The starting design is a 71-residue minibinder whose helices and loops rest on a mostly loop-built surface of a bacterial ChrR cupin-like domain-containing protein.

Target: MTKPHKEFISLDMNEGWASPPGYPSSIQQKILASDIDEERKTGSRTRLLRFDPGAFTTAPFVHDHWEEVYLVSGDLTVGNDENGNGGEAFGAPTYACRPPAVYHGPFKSNEGCVLYEIHYYEDSVSKP

Starting design: KFNIYMEGLDPKYRKVFAKYNREARDALVKEYGFKPNQFSFKQMEEIYEEMYRLMKEDGVPEEALKYLRGE

Predicted starting complex, target first:
């Protein structure tokens, strides 16, 4: 699948939200462009990820693509326990860059937040 | 005791750790029915134990093994 060409378009922030697999309904993504193939481990995805106030996840995540994250607005706590307690809080702007197979999270937002995220697979993972 | 989040990981270990972490995850997902990309802290420990075992079995240099254990 090929990404469409999009030349400066206004985003409708009231449409196109859905929870990613493994996320609660209080955390939703809006895909801006994607040709990612999780089975073939190819392509890339650019998305917005939105937390409602008080939303949190309970277990760390891991994936085999690179991930770059920019906290556009609001707050994000990293490393909360399964009940949403604890962790280290960050405010916008904040940035993260994760190599493949790096565990991260869980995550919480107290006041709500929006993240801008880029996911991309390398052509192949070199063997040692 | 493992450096589960790999905080400050030296880039030279990035590819080898990614390879064996994926292999360990795939094996434990298949054998025990773990979810494929979300793991409890206990499950992460099991994945890292298996990762360590696979790396050692394949003769990965000891310096990388020590790095994985946070030594």
């Amino acid at each position: 699948m090929t990404k469409p060409h999009k030349e400066f378009i206004s985003l409708d922030m009231n449409e196109g939200w859905a929870s990613p697999p493994g996320y609660p309904s209080s955390i939703q993504q809006k895909i801006l462009a994607s040709d990612i193939d999780e089975e073939r481990k190819t392509g890339s995805r650019t998305r917005l990820l939105r937390f409602d106030p008080g939303a949190f996840t309970t277990a760390p995540f891991v994936h085999d693509h690179w991930e770059e994250v920019y906290l556009v607005s609001g707050d994000l706590t990293v490393g909360n326990d399964e009940n949403g307690n604890g962790g280290e809080a960050f405010g916008a702007p904040t940035y993260a860059c994760r190599p493949p197979a790096v565990y991260h999270g869980p995550f919480k937002s107290n006041e709500g937040c929006v993240l801008y995220e880029i996911h991309y697979y390398e052509d192949s993972v070199s063997k040692p | 005791k493992f450096n589960i989040y790999m905080e400050g990981l030296d880039p030279k270990y990035r590819k080898v750790f990614a390879k064996y972490n994926r292999e360990a995850r795939d094996a434990l997902v298949k054998e025990y029915g773990f979810k494929p990309n979300q793991f409890s802290f206990k499950q992460m420990e099991e994945i890292y134990e298996e990762m360590y075992r696979l790396m050692k079995e394949d003769g990965v240099p000891e310096e990388a093994l020590k790095y994985l254990r946070g030594e």

The binder's Tyr5, Asn21, Met44 and Tyr48 gather around target Tyr103. Its loop residues Asn37 and Phe39 form backbone hydrogen bonds with target Val62 and Pro60, and its Arg25 makes a salt bridge with target Asp64. All structures and outcomes here are computational estimates, not measurements. Each variant mutates the template, meaning the best binder so far.

## Variant 1

Q: Tyr5 touches target Pro60, Tyr103 and His104 and hydrogen-bonds to the Gly105 backbone; Arg25 meets target Val62 and Asp64. What follows from Tyr5 to Met with Arg25 to Leu?

A: Predicted affinity decreases, and no reliable pose emerges. Neither replacement can make its predecessor's polar contact, so either could be responsible.

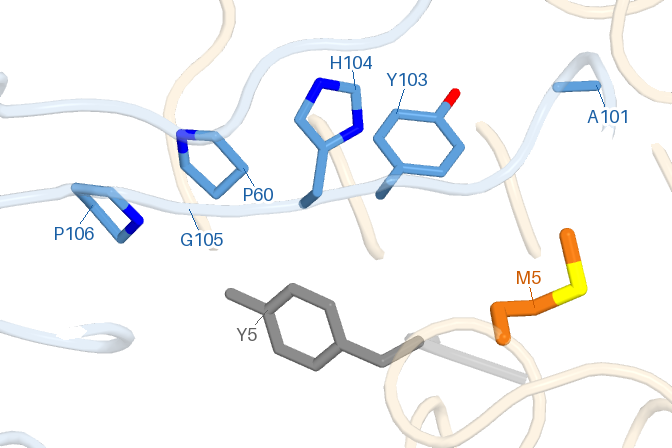
Tyr5 to Met overlaid near target Tyr103 and Gly105, with the old side chain gray, the new orange and target residues blue. These views use one predicted model apiece and draw its polar contacts as dashes; some don't hold up in repeat predictions, and the text doesn't count them.

## Variant 2

Q: Tyr5 lies against target Tyr103, while Ala18, in the first helix, grazes target Pro100 and Ala101. How does Tyr5 to Arg with Ala18 to Ser fare?

A: It ranks lower and cannot be placed confidently. A charge may suit the ring-lined site around position 5 poorly, though serine could also contribute.

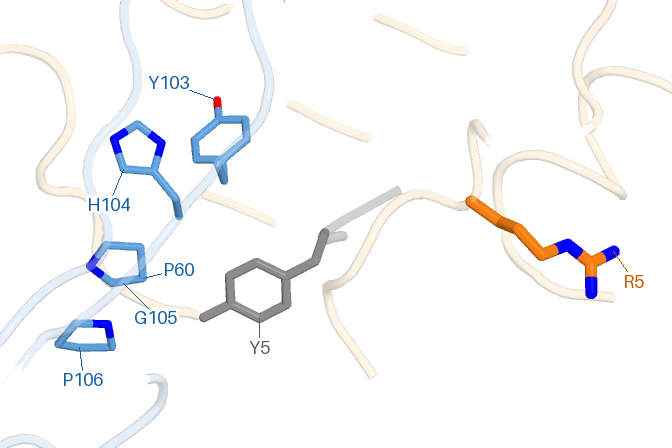
Tyr5 to Arg overlaid near target Pro60 and Tyr103.

## Variant 3

Q: Tyr5 bonds to target Gly105, and Lys19, in the first helix, has no steady partner. What about Tyr5 to Phe with Lys19 to Tyr?

A: Predicted affinity increases, and this becomes the template. Phe5 loses the hydrogen bond and touches target Val102 and Tyr103. Tyr19 reaches target Lys127 and Pro128, while binder Asp58 gains a salt bridge to that lysine. The broader interface may explain the gain, but neither mutation is isolated.

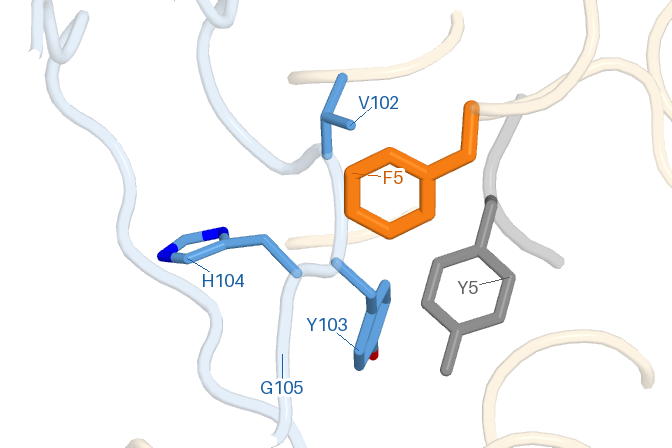
Tyr5 to Phe overlaid near target Val102 and Tyr103.

## Variant 4

Q: Phe5 contacts target Val102 and Tyr103; Met44, in the second helix, contacts target Pro60 and Tyr103. What do Phe5 to Tyr and Met44 to Ile do?

A: The ranking is about level, so the template stays. Ile44 keeps methionine's partners and Tyr5 touches target Tyr103 and His104, suggesting comparable packing.

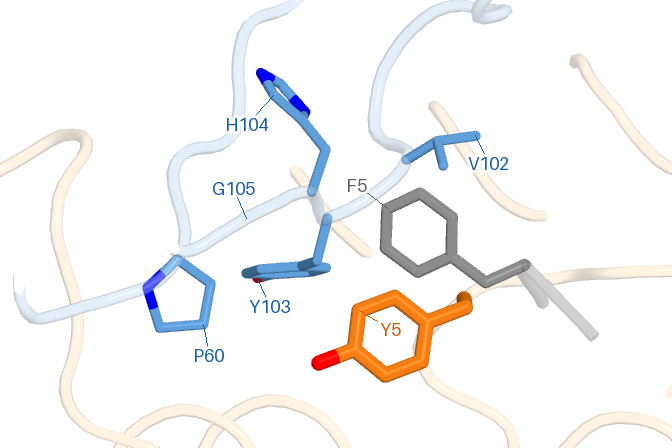
Phe5 to Tyr beside target Tyr103 and His104.

## Variant 5

Q: Arg25, in the first helix, leans on target Val62 and pairs with Asp64. What happens with Arg25 to Met alone?

A: The modelled interaction gets much weaker, with no dependable pose. Methionine is long but neutral, which points to the lost salt bridge.

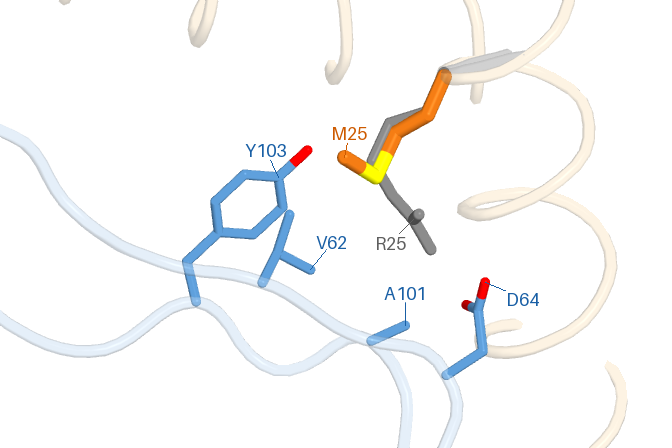
Arg25 to Met overlaid near target Val62 and Asp64.

## Variant 6

Q: Phe39, in the loop between the helices, rests against target Val62. How does Phe39 to His compare?

A: Predicted affinity increases greatly, and the mutation is kept. His39 lies against target Tyr103 and hydrogen-bonds to it, while its backbone bonds to target Pro60. Binder Asn21 gives up its own bond to that tyrosine. A compact polar ring probably suits the site by combining packing with hydrogen bonding.

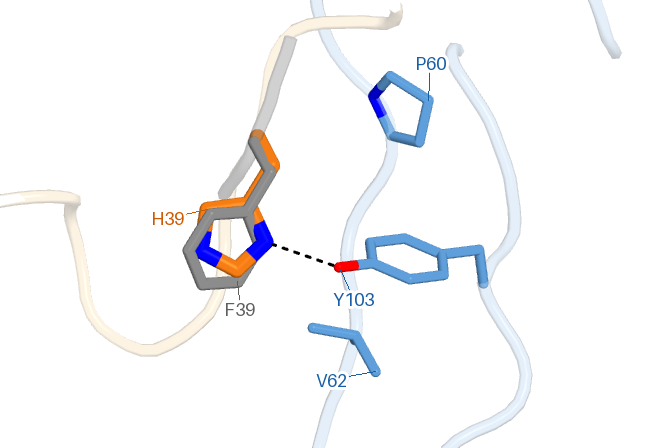
Phe39 to His among target Pro60, Val62 and Tyr103.

## Variant 7

Q: Arg22 now forms a salt bridge with target Asp64, near Lys41; Gln38 bonds to the target's Gly22 backbone and touches Ala59 and Phe61. What about Arg22 to Lys with Gln38 to Met?

A: This ranks far lower. Lys22 still touches target Asp64 and Met38 retains glutamine's packing, but the salt bridge and hydrogen bond vanish. Either loss could matter.

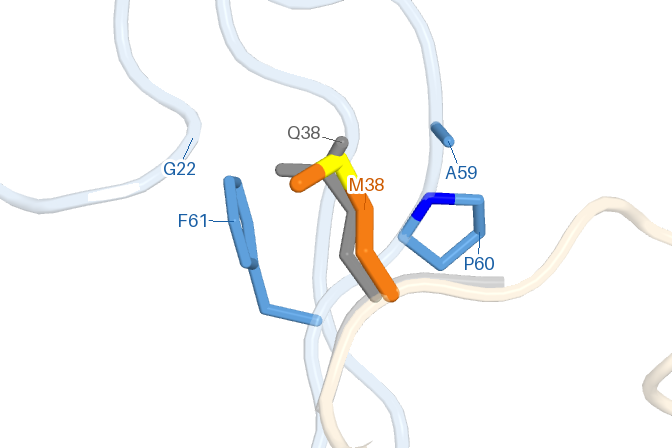
Gln38 to Met beside target Gly22, Ala59 and Phe61.

## Variant 8

Q: Arg25 still spans target Val62 and Asp64. What does Arg25 to Val do?

A: Predicted affinity decreases sharply, leaving the pose uncertain. Short, uncharged valine presumably cannot replace arginine's pairing with the aspartate.

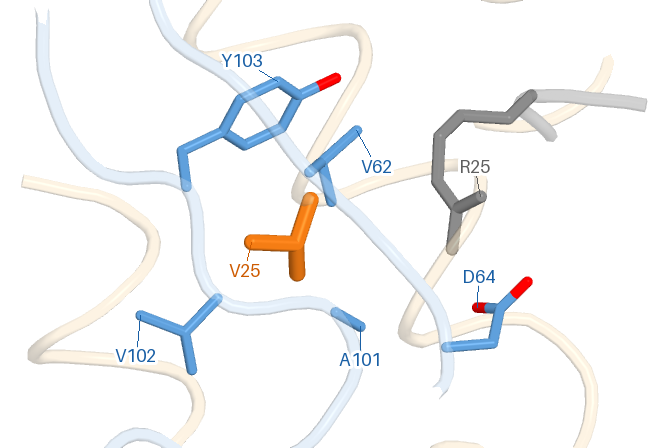
Arg25 to Val overlaid near target Val62 and Asp64.

## Variant 9

Q: His39 bonds to target Pro60 and Tyr103. How does His39 to Met fare?

A: The modelled interaction gets far weaker. Met39 keeps the backbone bond but trades target Tyr103 for Val62, suggesting that nonpolar contact cannot replace the bond to tyrosine.

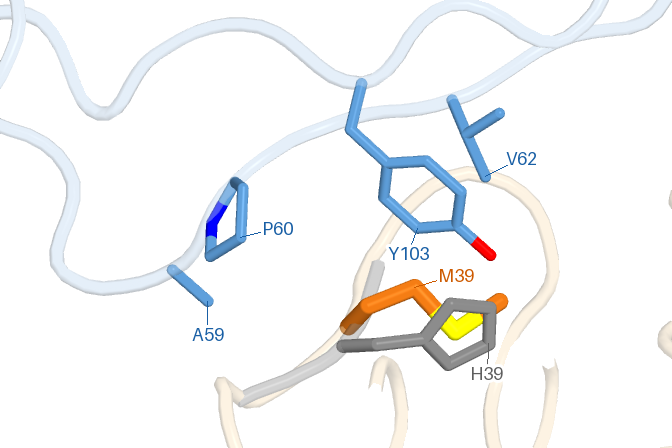
His39 to Met among target Pro60, Val62 and Tyr103.

## Variant 10

Q: Lys15 brushes target Pro128, and Asp58, in the second helix, pairs with target Lys127. What follows from Lys15 to Met with Asp58 to Tyr?

A: The variant ranks much lower and has no trustworthy pose. Removing the salt bridge is a plausible cause, though the mutations cannot be separated.

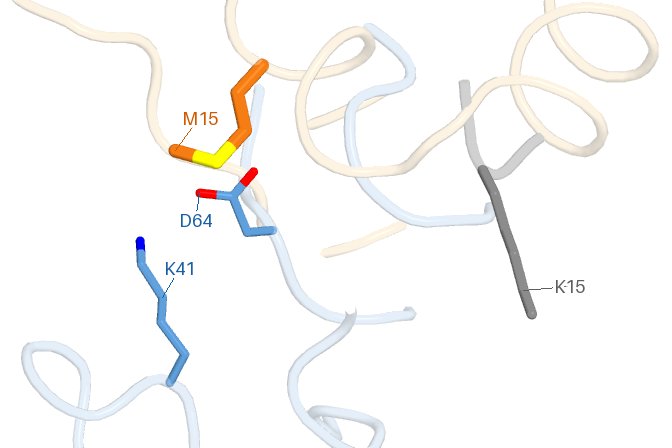
Lys15 to Met overlaid with target Lys41 and Asp64.

## Variant 11

Q: In the second helix, Met44 and Tyr48 both touch target Tyr103, and Met44 also meets target Pro60. What about Met44 to Ile with Tyr48 to Phe?

A: The modelled interaction gets stronger, and both mutations enter the template. Their partners are unchanged, so contacts do not explain the gain. A less flexible side chain and a ring without a hydroxyl may together fit this nonpolar patch better.

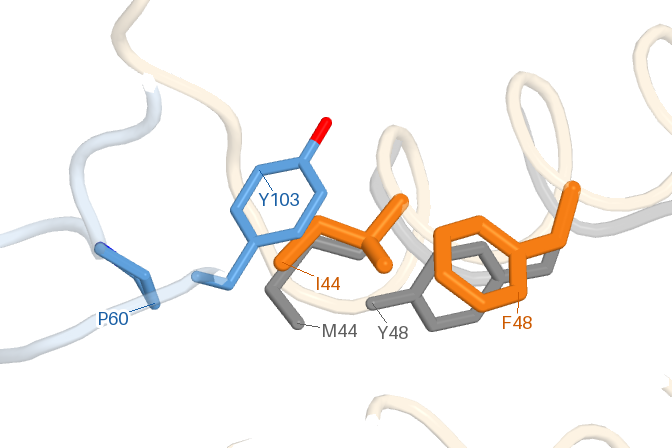
Met44 to Ile and Tyr48 to Phe beside target Pro60 and Tyr103.

## Variant 12

Q: Asn21 contacts target Ala101, while Ile44 sits against target Pro60 and Tyr103. How does Asn21 to Arg with Ile44 to Gln compare?

A: Predicted affinity decreases steeply, and the binder's placement is unclear. Arginine may crowd the site, or glutamine may bring an unsatisfied polar group into the packing.

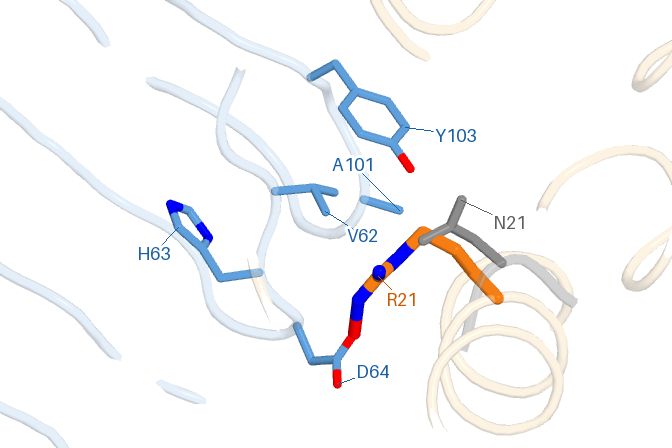
Asn21 to Arg near target Val62, Ala101 and Tyr103.

## Variant 13

Q: Phe5 now only skims target Val102, and Asn21 touches target Ala101. What do Phe5 to Tyr and Asn21 to Phe do?

A: Predicted affinity is essentially unchanged, and the template stays. Tyr5 bonds to the target's Gly105 backbone, and Phe21 covers target Val62, Ala101 and Tyr103. Binder Arg25 and Asn37 lose their packing against that valine, perhaps cancelling the gains.

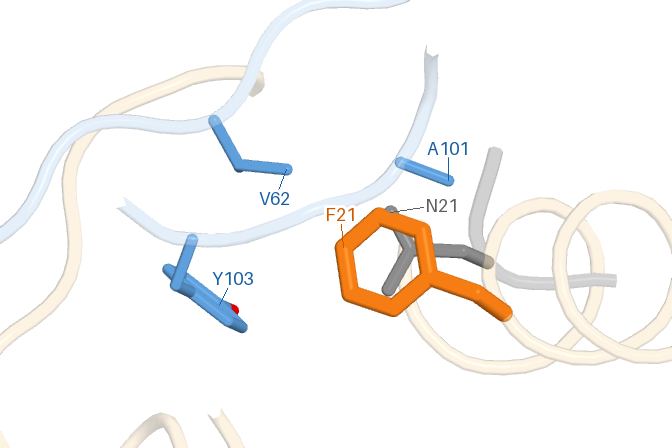
Asn21 to Phe among target Val62, Ala101 and Tyr103.

## Variant 14

Q: His39 bonds to target Pro60 and Tyr103, and Ile47, in the second helix, just reaches that tyrosine. What about His39 to Leu with Ile47 to Val?

A: It ranks lower. Both new residues make only glancing contact, and binder positions 37 and 39 lose their backbone bonds to the target. The loosened loop likely outweighs a regained bond from Asn21 to target Tyr103.

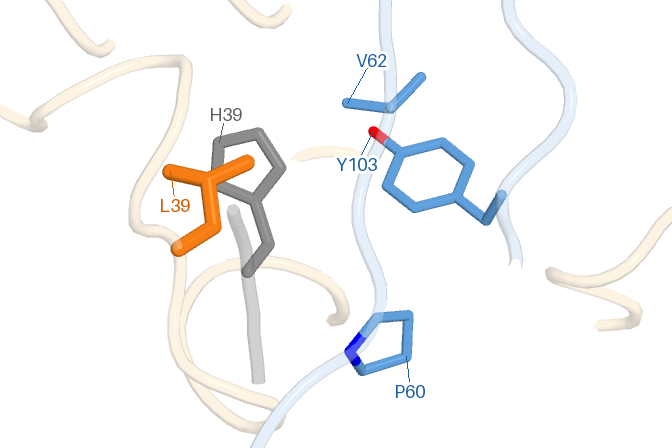
His39 to Leu near target Pro60, Val62 and Tyr103.

## Variant 15

Q: Lys15 grazes target Pro128, and Arg25 engages target Val62 and Asp64. What follows from Lys15 to Phe with Arg25 to Tyr?

A: The modelled interaction gets much weaker, without a settled pose. This fits a need for positive charge at position 25, although Phe15 may contribute.

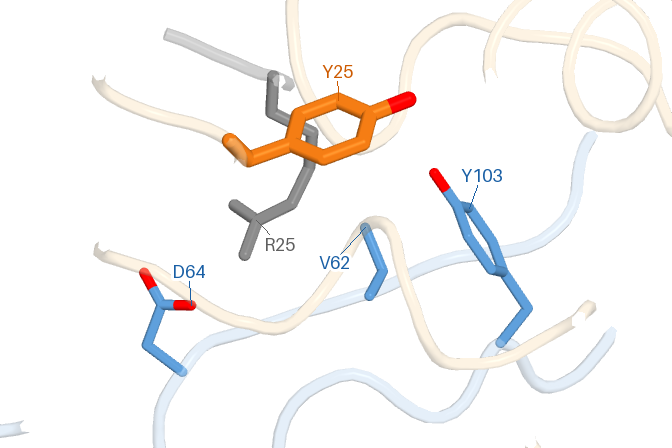
Arg25 to Tyr overlaid near target Val62 and Asp64.

## Variant 16

Q: Val16, in the first helix, rests on target Pro128; His39 bonds to target Pro60 and Tyr103. How does Val16 to Ile with His39 to Gln fare?

A: Predicted affinity decreases greatly, and no pose is convincing. Glutamine can hydrogen-bond but may miss histidine's ring shape; isoleucine's added bulk could also interfere.

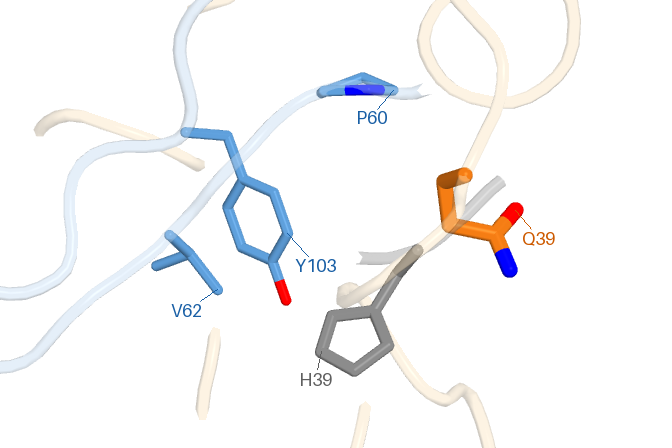
His39 to Gln near target Pro60 and Tyr103.

## Variant 17

Q: In the first helix, Arg14 lies against target Trp66 and Pro99, and Phe17 brushes target Ala101. What about Arg14 to Val with Phe17 to Lys?

A: The variant ranks far lower, with its position unresolved. Valine may be too short to reach the tryptophan, and lysine may disturb the binder's own packing.

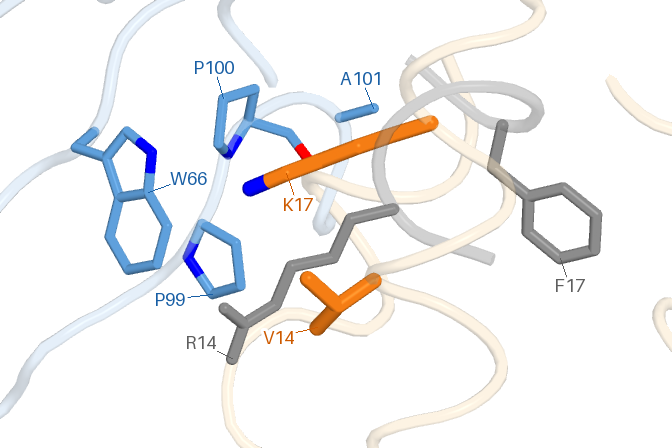
Arg14 to Val and Phe17 to Lys overlaid near target Trp66, Pro99 and Ala101.

## Variant 18

Q: His39 both touches and hydrogen-bonds to target Tyr103. What does His39 to Phe do in the current template?

A: The modelled interaction gets weaker. Phe39 keeps the backbone bond but shifts to target Val62, while Asn21 resumes bonding to target Tyr103. Histidine appears to be the better partner for that tyrosine.

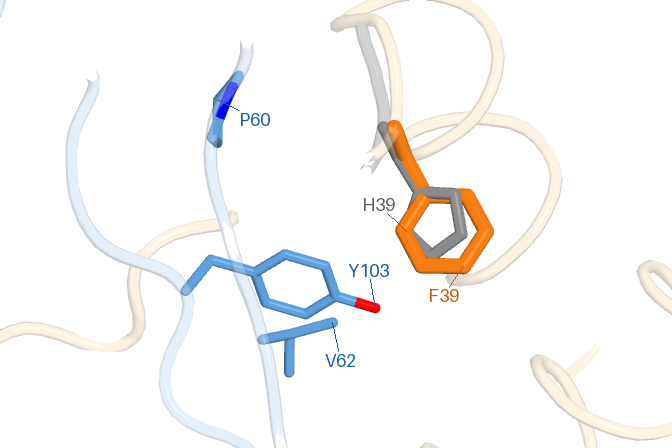
His39 to Phe among target Pro60, Val62 and Tyr103.

## Variant 19

Q: Gln38 contacts target Phe61, and His39 bonds to target Pro60 and Tyr103. How does Gln38 to Glu with His39 to Asn compare?

A: Predicted affinity decreases sharply, and no reliable pose is found. Glutamate may be costly to place against a nonpolar ring, and asparagine may fall short of the tyrosine.

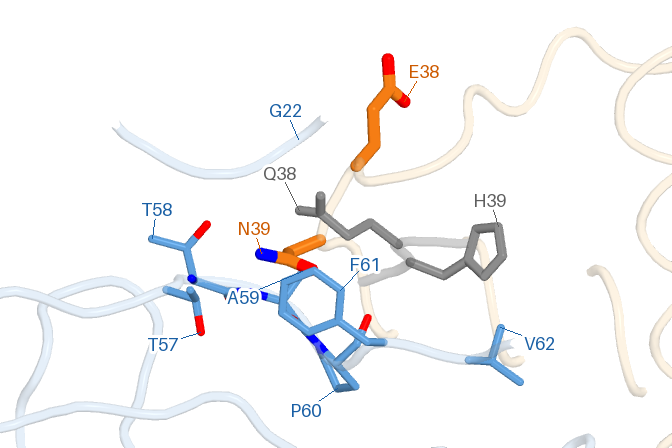
Gln38 to Glu and His39 to Asn overlaid near target Gly22, Pro60 and Phe61.

## What the target wants

The best design is variant 11, which ranks far higher than the start and has a confidently predicted interface.

Final design: KFNIFMEGLDPKYRKVFAYYNREARDALVKEYGFKPNQHSFKQIEEIFEEMYRLMKEDGVPEEALKYLRGE

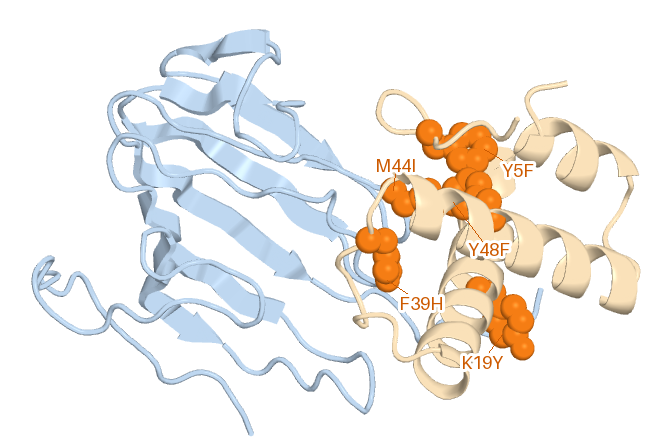
The final complex, with the target pale blue, the binder pale orange and side chains that differ from the start as orange spheres.

This binder carries Phe5, Tyr19, His39, Ile44 and Phe48. The predictions most clearly favor histidine at binder position 39, bonded to target Tyr103, and arginine at 25, paired with target Asp64. Single mutations support both.

With less certainty, since the evidence comes from paired mutations, they favor nonpolar side chains at 44 and 48 by target Tyr103, an aromatic ring at 5, and Arg14 against target Trp66. They also favor Tyr19 and Asp58 engaging the target's tail around Lys127.

The predictions argue against neutralizing position 25, replacing His39, altering Gln38 along with other interface residues, or loosening the loop's backbone bonds to target Pro60 and Val62.